Side-chain changes in a minibinder for RdgC

The starting design is a 93-residue minibinder that sets its first two helices against the recombination-associated protein RdgC from Betaproteobacteria.

Target sequence: MSTSFSYFEAEDRLLMIVQPGSHKLWLTRRLVQAIVRDVAAIFAKQVPGEGIPGAGSQAERIALEHQMAMNGEDLSPSDAGVSPLQFSNKAPPHASDSGTPLCTGLDAKAGKDYASIGFVIGDATLNIKLSRAGFHRLLRGVVMCGQQAGWMLQDVPPWLTQSLLGDLLGTLPTLDPEADGESEPDE

Starting design: GRRRMRIRLAKENPTRKEFMYVILLSMFLIADFAREKGWAARRVAPLYESMQEANSTPGGREIEVELELTRRRFRLLVRFLRERLGLKVEELR

Here is the predicted structure of the unmutated complex.
Amino acid sequence: MSTSFSYFEAEDRLLMIVQPGSHKLWLTRRLVQAIVRDVAAIFAKQVPGEGIPGAGSQAERIALEHQMAMNGEDLSPSDAGVSPLQFSNKAPPHASDSGTPLCTGLDAKAGKDYASIGFVIGDATLNIKLSRAGFHRLLRGVVMCGQQAGWMLQDVPPWLTQSLLGDLLGTLPTLDPEADGESEPDE
Amino acid sequence: GRRRMRIRLAKENPTRKEFMYVILLSMFLIADFAREKGWAARRVAPLYESMQEANSTPGGREIEVELELTRRRFRLLVRFLRERLGLKVEELR
């Protein structure tokens, strides 16, 4: 199962495509904001490993989990399949028209092994259940596409947008004292 | 004066998941170490870049990196890597 996101400037919306089945739906800026802020917070709250030595705070654990997911490691046994509800799809791919349904609401749950998100489309809901690693990839895809759209998304968790390298190096001084000068010999 | 020194870092017989976990955790702990010592980011940046590359490379089990540090800072870093992180550290030519 995979998801992809594309920004369409004329509609000012993200097109989400879910495989298999080529399920398509429009996401508004408002819903993308809710995903990257509120759904991400629910997801992060359930990060596993409270007993893992050295892992530290919840913030460190979710950042570590995210980086492992981006590197292709799956900490869960497998991705669960998509269980889509009834879904009208008469639109050409990638084109906006009356056949691509508009998502109007979200329903999200997270646990230690999986997370799910439901996209409300009229009277139906497209439900996606993923491993935690898969859900990290979905959230990253949403935030990257929203940023490419030029949307000024608010309150996006740092672990979702910045590289671990950039975050950690950014906490260190730019310059250090010239008196880091254990001279070793030979001028 | 600062010297250019190459080191190899490894964990004994890790699974791929164990290696990735140790490397990512190491990045957090090295940041804390450098911050406590007041080291500039550029002193450890090559180590971070090598660690991130190793995490992105399938099958990776070790890291080689060249650092530019004084001998004192190199000894402090090597001690930290061995004692706090449990990594094997080999100085290369």

Every structure and outcome described here comes from computer prediction, not from measurement.

On the binder's first helix, M20, L24, F28 and A31 cover a largely hydrophobic target surface that includes L64, M68, L164 and L168. The second helix puts A41, A45 and Y48 against the target's run of leucines from L165 to L172. Binder arginines add salt bridges: R16 to target E73, R43 to D176, and R73 to D176 and D180.

1. Evaluate R35F: better binder, worse binder, or equivalent? Prediction: a worse binder. R35, on the binder's first helix, hydrogen-bonds to target T171. A phenylalanine side chain cannot make that bond, which may explain the drop, though the candidate's placement is too uncertain to show its contacts. The starting design remains the running best.

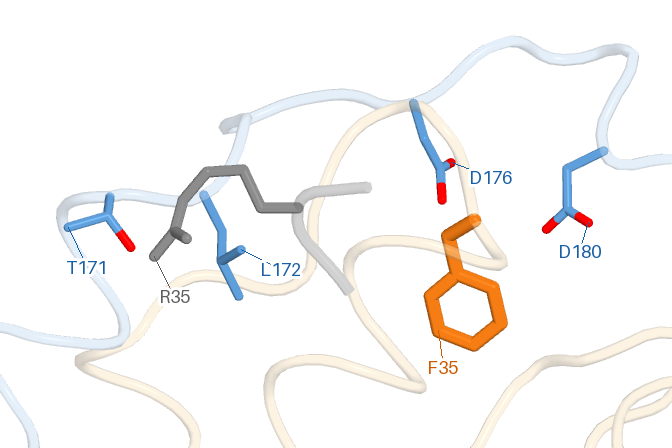
R35F laid onto the earlier design's pose, with the old side chain gray, the new one orange, and target T171, L172, D176 and D180 blue. In every panel, a dashed line is a polar contact in that particular model; some don't hold up in repeat predictions, and the text doesn't count them.

2. Does Y21V+W39F hurt binding? Prediction: yes, it hurts. Binder Y21, on the first helix, rests against target I52, while the loop residue W39 only grazes target L172, P173 and D176. Both changes shrink an aromatic side chain and could leave less surface buried. With no reliable model of the new complex, and neither change tried alone, the blame cannot be assigned.

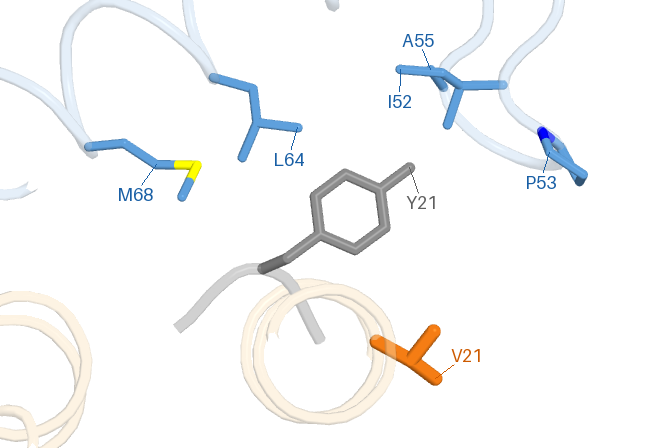
Y21V laid onto the earlier design's pose, with target I52, P53, A55, L64 and M68.

3. Would the A40D candidate bind more weakly than the running best, or more strongly? Prediction: more weakly, most likely. From a binder loop, A40 nestles against target L175 and D176, and its backbone hydrogen-bonds to D176. The new arrangement is uncertain, but repulsion between two neighboring aspartates is a plausible cause.

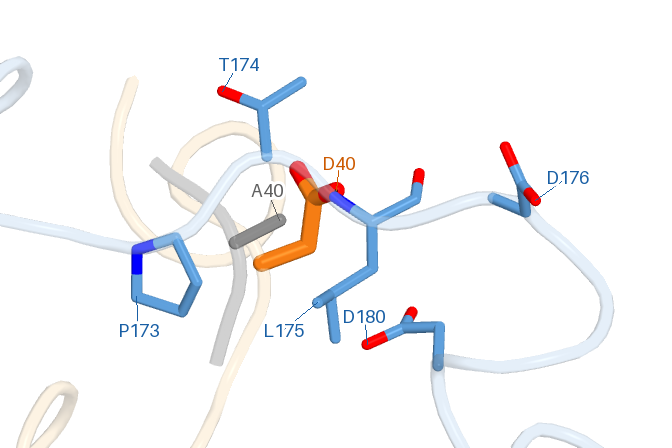
A40D with target P173, T174, L175, D176 and D180.

4. If the binder carried R72V, would its binding get stronger? Prediction: no, it would stay about the same. Neither arginine nor valine keeps a lasting contact with the target from this spot on the third helix, so the charge appears dispensable. The change is not kept.

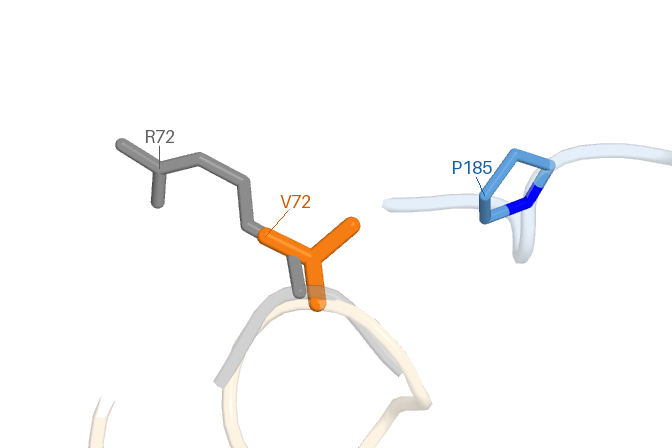
R72V with target P185, the old binder laid onto the new pose.

5. Would K17R+N55V strengthen the binder's grip? Prediction: yes, it strengthens binding. On the first helix, R17 keeps the lysine's hydrogen bond to the backbone of target D74 and adds contact with P77. On the second, position 55 only brushes target N71, before and after. Elsewhere, binder Y21 picks up target M68, and binder F28 picks up A63. This candidate alone cannot separate the two changes, and both enter the new running best.

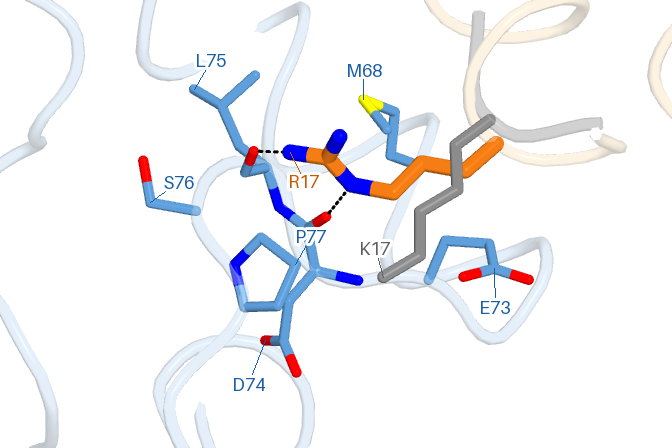
K17R with target M68, E73, D74 and P77.

6. Is the Y48L candidate a better binder, a worse one, or equivalent? Prediction: a better binder. On the second helix, tyrosine touches target L165, L168 and L169, whereas leucine keeps only L169. Binder F28 also loses target A63, but binder E49 now reaches L165, and binder R42 hydrogen-bonds to the backbone of T174. The smaller side chain may let the helix settle more comfortably against the target's leucines. Y48L is carried forward.

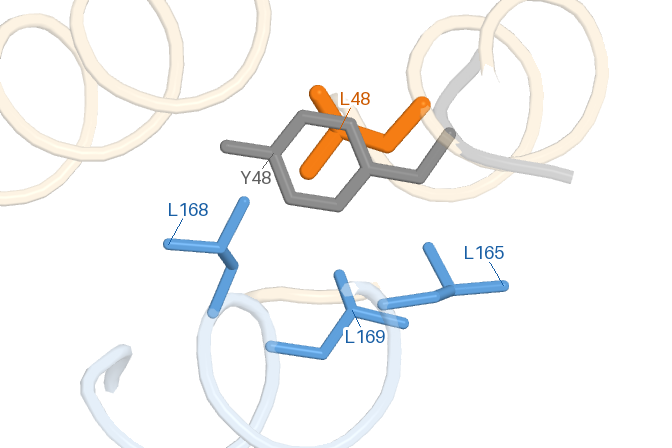
Y48L with target L165, L168 and L169.

7. Does R17K hurt binding? Prediction: no, binding is essentially unchanged. Restoring the binder's lysine trades hydrogen bonds to the backbone of target D74 and L75 for contact with M68, and binder R42 and R43 lose salt bridges to target D180. This tolerance hints that N55V mattered more in the earlier pair. The running best keeps R17.

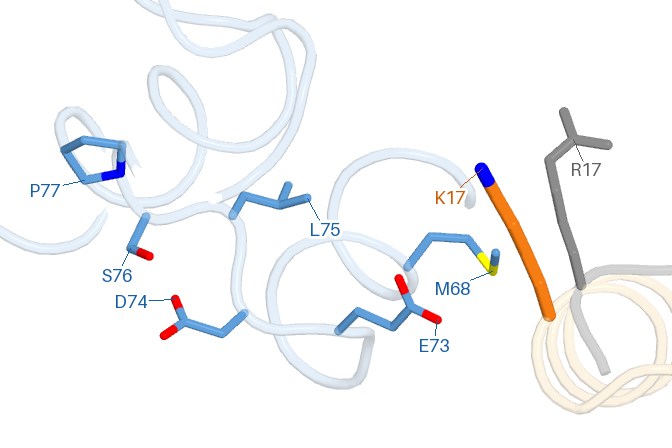
R17K with target M68, D74, L75 and P77.

8. Would M27R make binding weaker or stronger? Prediction: much weaker, most likely. M27, on the binder's first helix, lies against target L164 and L168. Arginine makes only glancing contact with these and with Q67 and L165. The likely problem is a charged group, costly to take out of water, replacing a flexible nonpolar side chain among leucines. M27 stays.

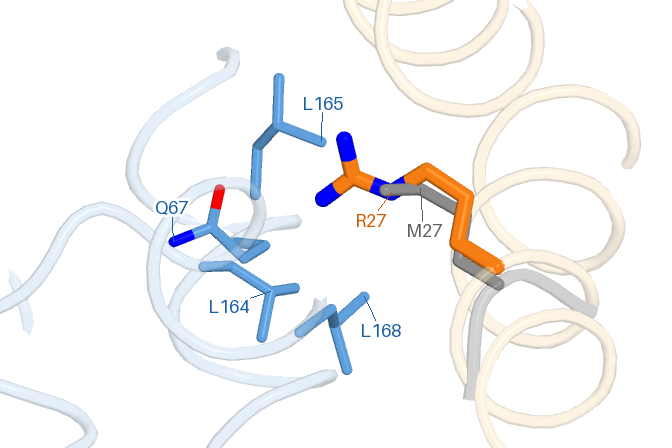
M27R with target Q67, L164, L165 and L168.

9. If the binder carried L25M, would it bind more tightly? Prediction: no, about as tightly as before. Methionine keeps this first-helix position's contacts with target G54 and A55 and extends to L64. Meanwhile, binder R17, M20 and Y21 lose contacts with target E73 or L75, perhaps offsetting the gain. L25 stays.

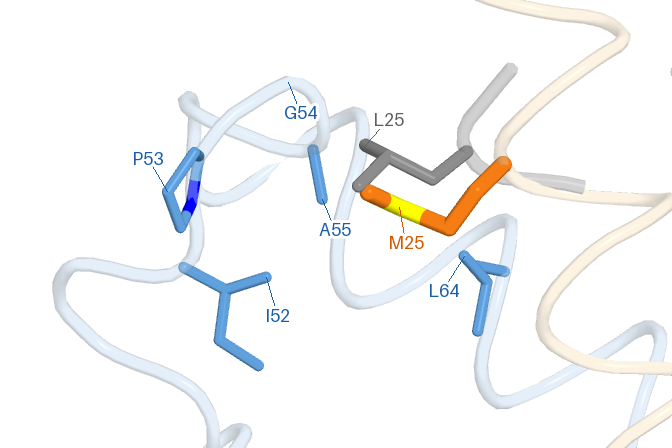
L25M with target G54, A55 and L64.

10. Would V44Y strengthen the binder's hold? Prediction: no, it weakens it. V44, on the second helix, lightly touches target L172, and tyrosine finds no stable partner despite its size. Binder contacts with target E73 and L75 also lapse, but they do so harmlessly with L25M. The ring may simply fit poorly here, and valine is retained.

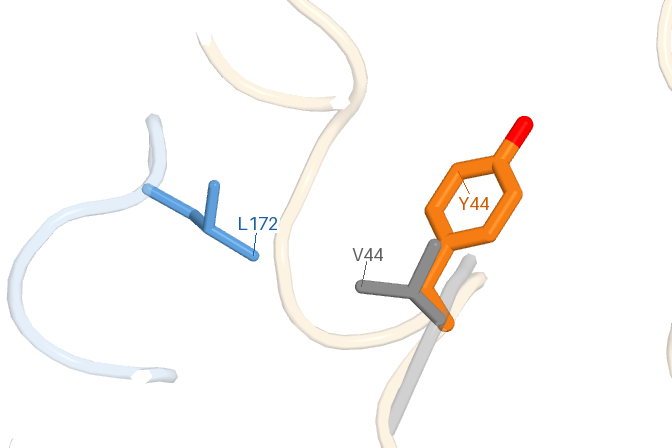
V44Y with target L172.

11. Evaluate E49F: better, worse, or equivalent? Prediction: equivalent. Glutamate and phenylalanine both lean on target L165 from the binder's second helix. The ring gains no further partner, suggesting that glutamate's short carbon chain already supplies the useful contact. The running best is unchanged.

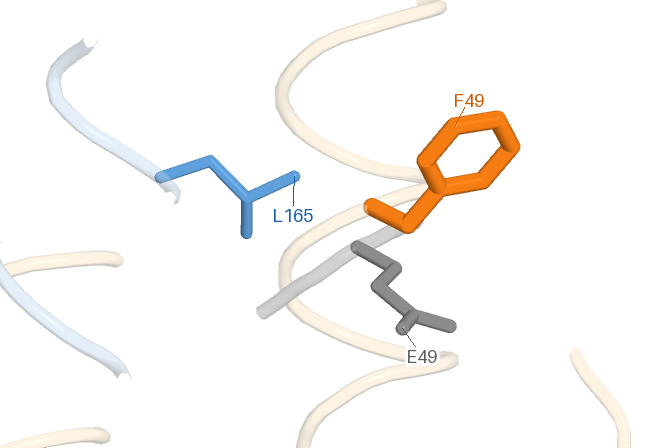
E49F with target L165.

12. Does V55L hurt binding? Prediction: yes, it hurts a great deal. Both side chains merely skim target N71 from the second helix, so the direct contact does not explain the drop. Farther away, binder Y21 loses target M68 and L75, and binder L25 loses A55. Leucine's different shape might shift how the helices sit together. V55 stays.

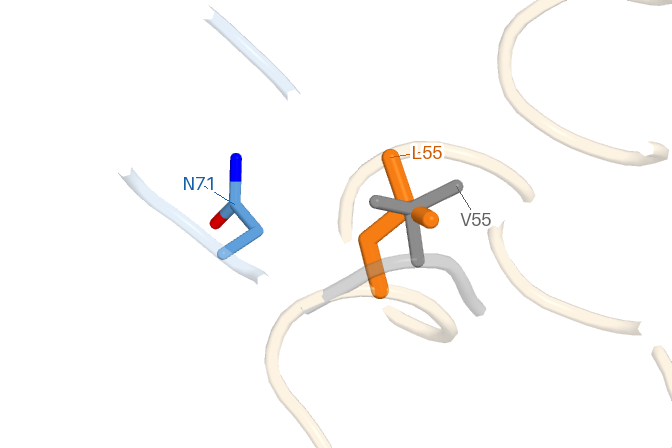
V55L with target N71.

13. Would the F28H candidate bind more weakly or more strongly? Prediction: more weakly, most likely. From the first helix, F28 spans two stretches of the target, touching E60 and L64 in one and L164 and L168 in the other. Histidine holds only the second pair, so its smaller, more polar ring seems a poorer bridge. F28 is retained.

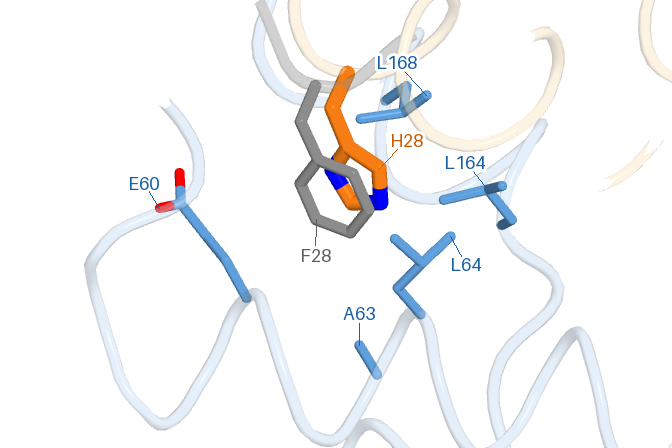
F28H with target E60, L64, L164 and L168.

14. If the binder carried A41I+T70I, would binding get stronger? Prediction: no, it would weaken instead. On the second helix, I41 preserves alanine's contacts with target L169 and L172 and its backbone hydrogen bond to P173. Binder loop position 70 has no persistent contact in either design. Binder R35 loses target L172, possibly through crowding, but neither change is tested alone. Both are dropped.

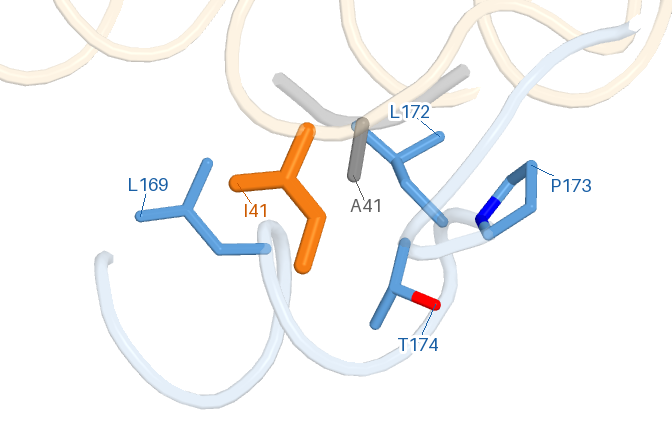
A41I with target L169, L172, P173 and T174.

15. Would A40N tighten the binder's grip? Prediction: no, binding stays roughly where it was. Asparagine replaces alanine's loop contacts with a hydrogen bond to the backbone of target L175, while binder R42 and R43 lose salt bridges. Since asparagine is close to aspartate in size but neutral, this result points toward charge as the trouble with A40D. A40 stays.

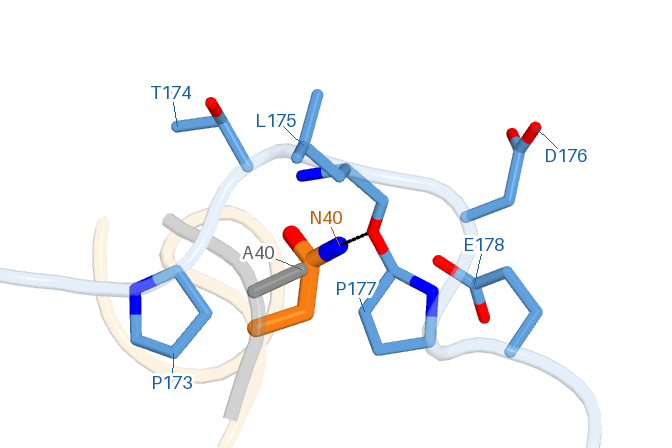
A40N with target T174, L175, D176 and P177.

16. Is the A45R candidate better, worse, or equivalent? Prediction: equivalent. Like alanine, arginine meets target L169 from the second helix, although binder R42 and R43 give up salt bridges to target D180. Its carbon chain may cover the leucine while its charged tip stays in water. The change is not carried forward.

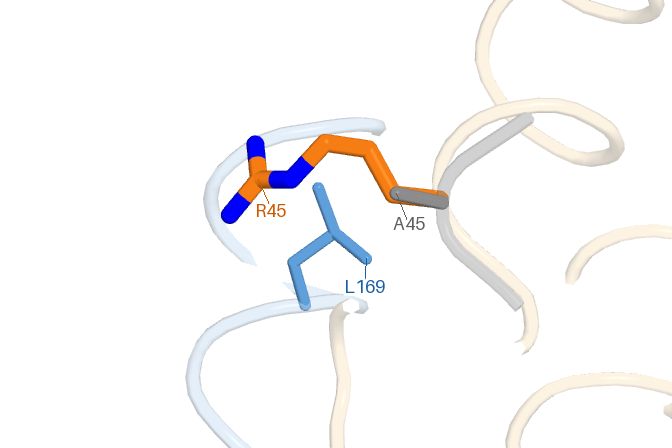
A45R with target L169.

17. Does L29R hurt binding? Prediction: no, it helps greatly. L29, on the binder's first helix, has no regular partner on the target, whereas arginine forms a salt bridge with E60. Binder Q52 also gains a hydrogen bond to target Q67, while binder contacts with I52, G54 and the L75 backbone are lost. Pairing a long, positive side chain with that acid probably drives the gain. This candidate becomes the running best.

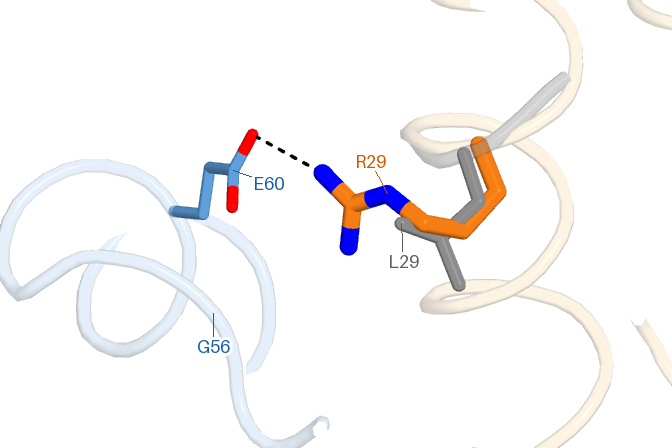
L29R with target G56 and E60.

18. Would the L69Y candidate bind more weakly than the running best, or more strongly? Prediction: probably neither; they are roughly equal. L69, on the binder's second strand, makes no sustained target contact, and tyrosine only just reaches target D186. So faint a touch apparently adds little, and L69 stays.

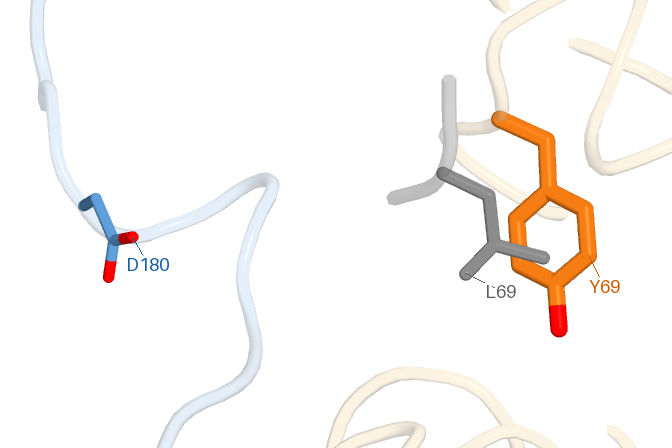
L69Y with target D180.

The best design overall carries K17R+L29R+Y48L+N55V. It is predicted to bind far better than the start, and its interface is modelled with confidence.

Final design: GRRRMRIRLAKENPTRREFMYVILLSMFRIADFAREKGWAARRVAPLLESMQEAVSTPGGREIEVELELTRRRFRLLVRFLRERLGLKVEELR

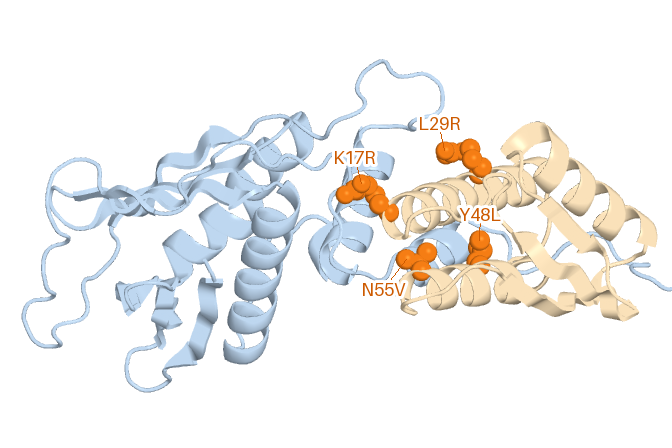
The final complex, with the target pale blue, the binder pale orange, and the side chains of K17R+L29R+Y48L+N55V as orange spheres.

Against this target, the predictions favor a hydrophobic center flanked by positive charge. Binder M20, Y21, L24, M27 and F28 form that center over target L64, M68, L164 and L168. Position 27 does better with nonpolar methionine than with arginine, and position 28 with phenylalanine than with histidine. On the second helix, leucine is preferred to tyrosine at 48, and valine is favored at 44 and 55, though direct contacts say little about why.

Around the center, the models favor binder R29 opposite target E60, with R43 and R73 facing target D176 and D180, and R35 hydrogen-bonding to target T171. Binder positions 17, 25, 45, 49, 69 and 72 tolerate the single changes tried. The predictions argue against an acid at 40, a positive charge at 27, a polar ring at 28, phenylalanine at 35, and extra bulk at 44 or 55.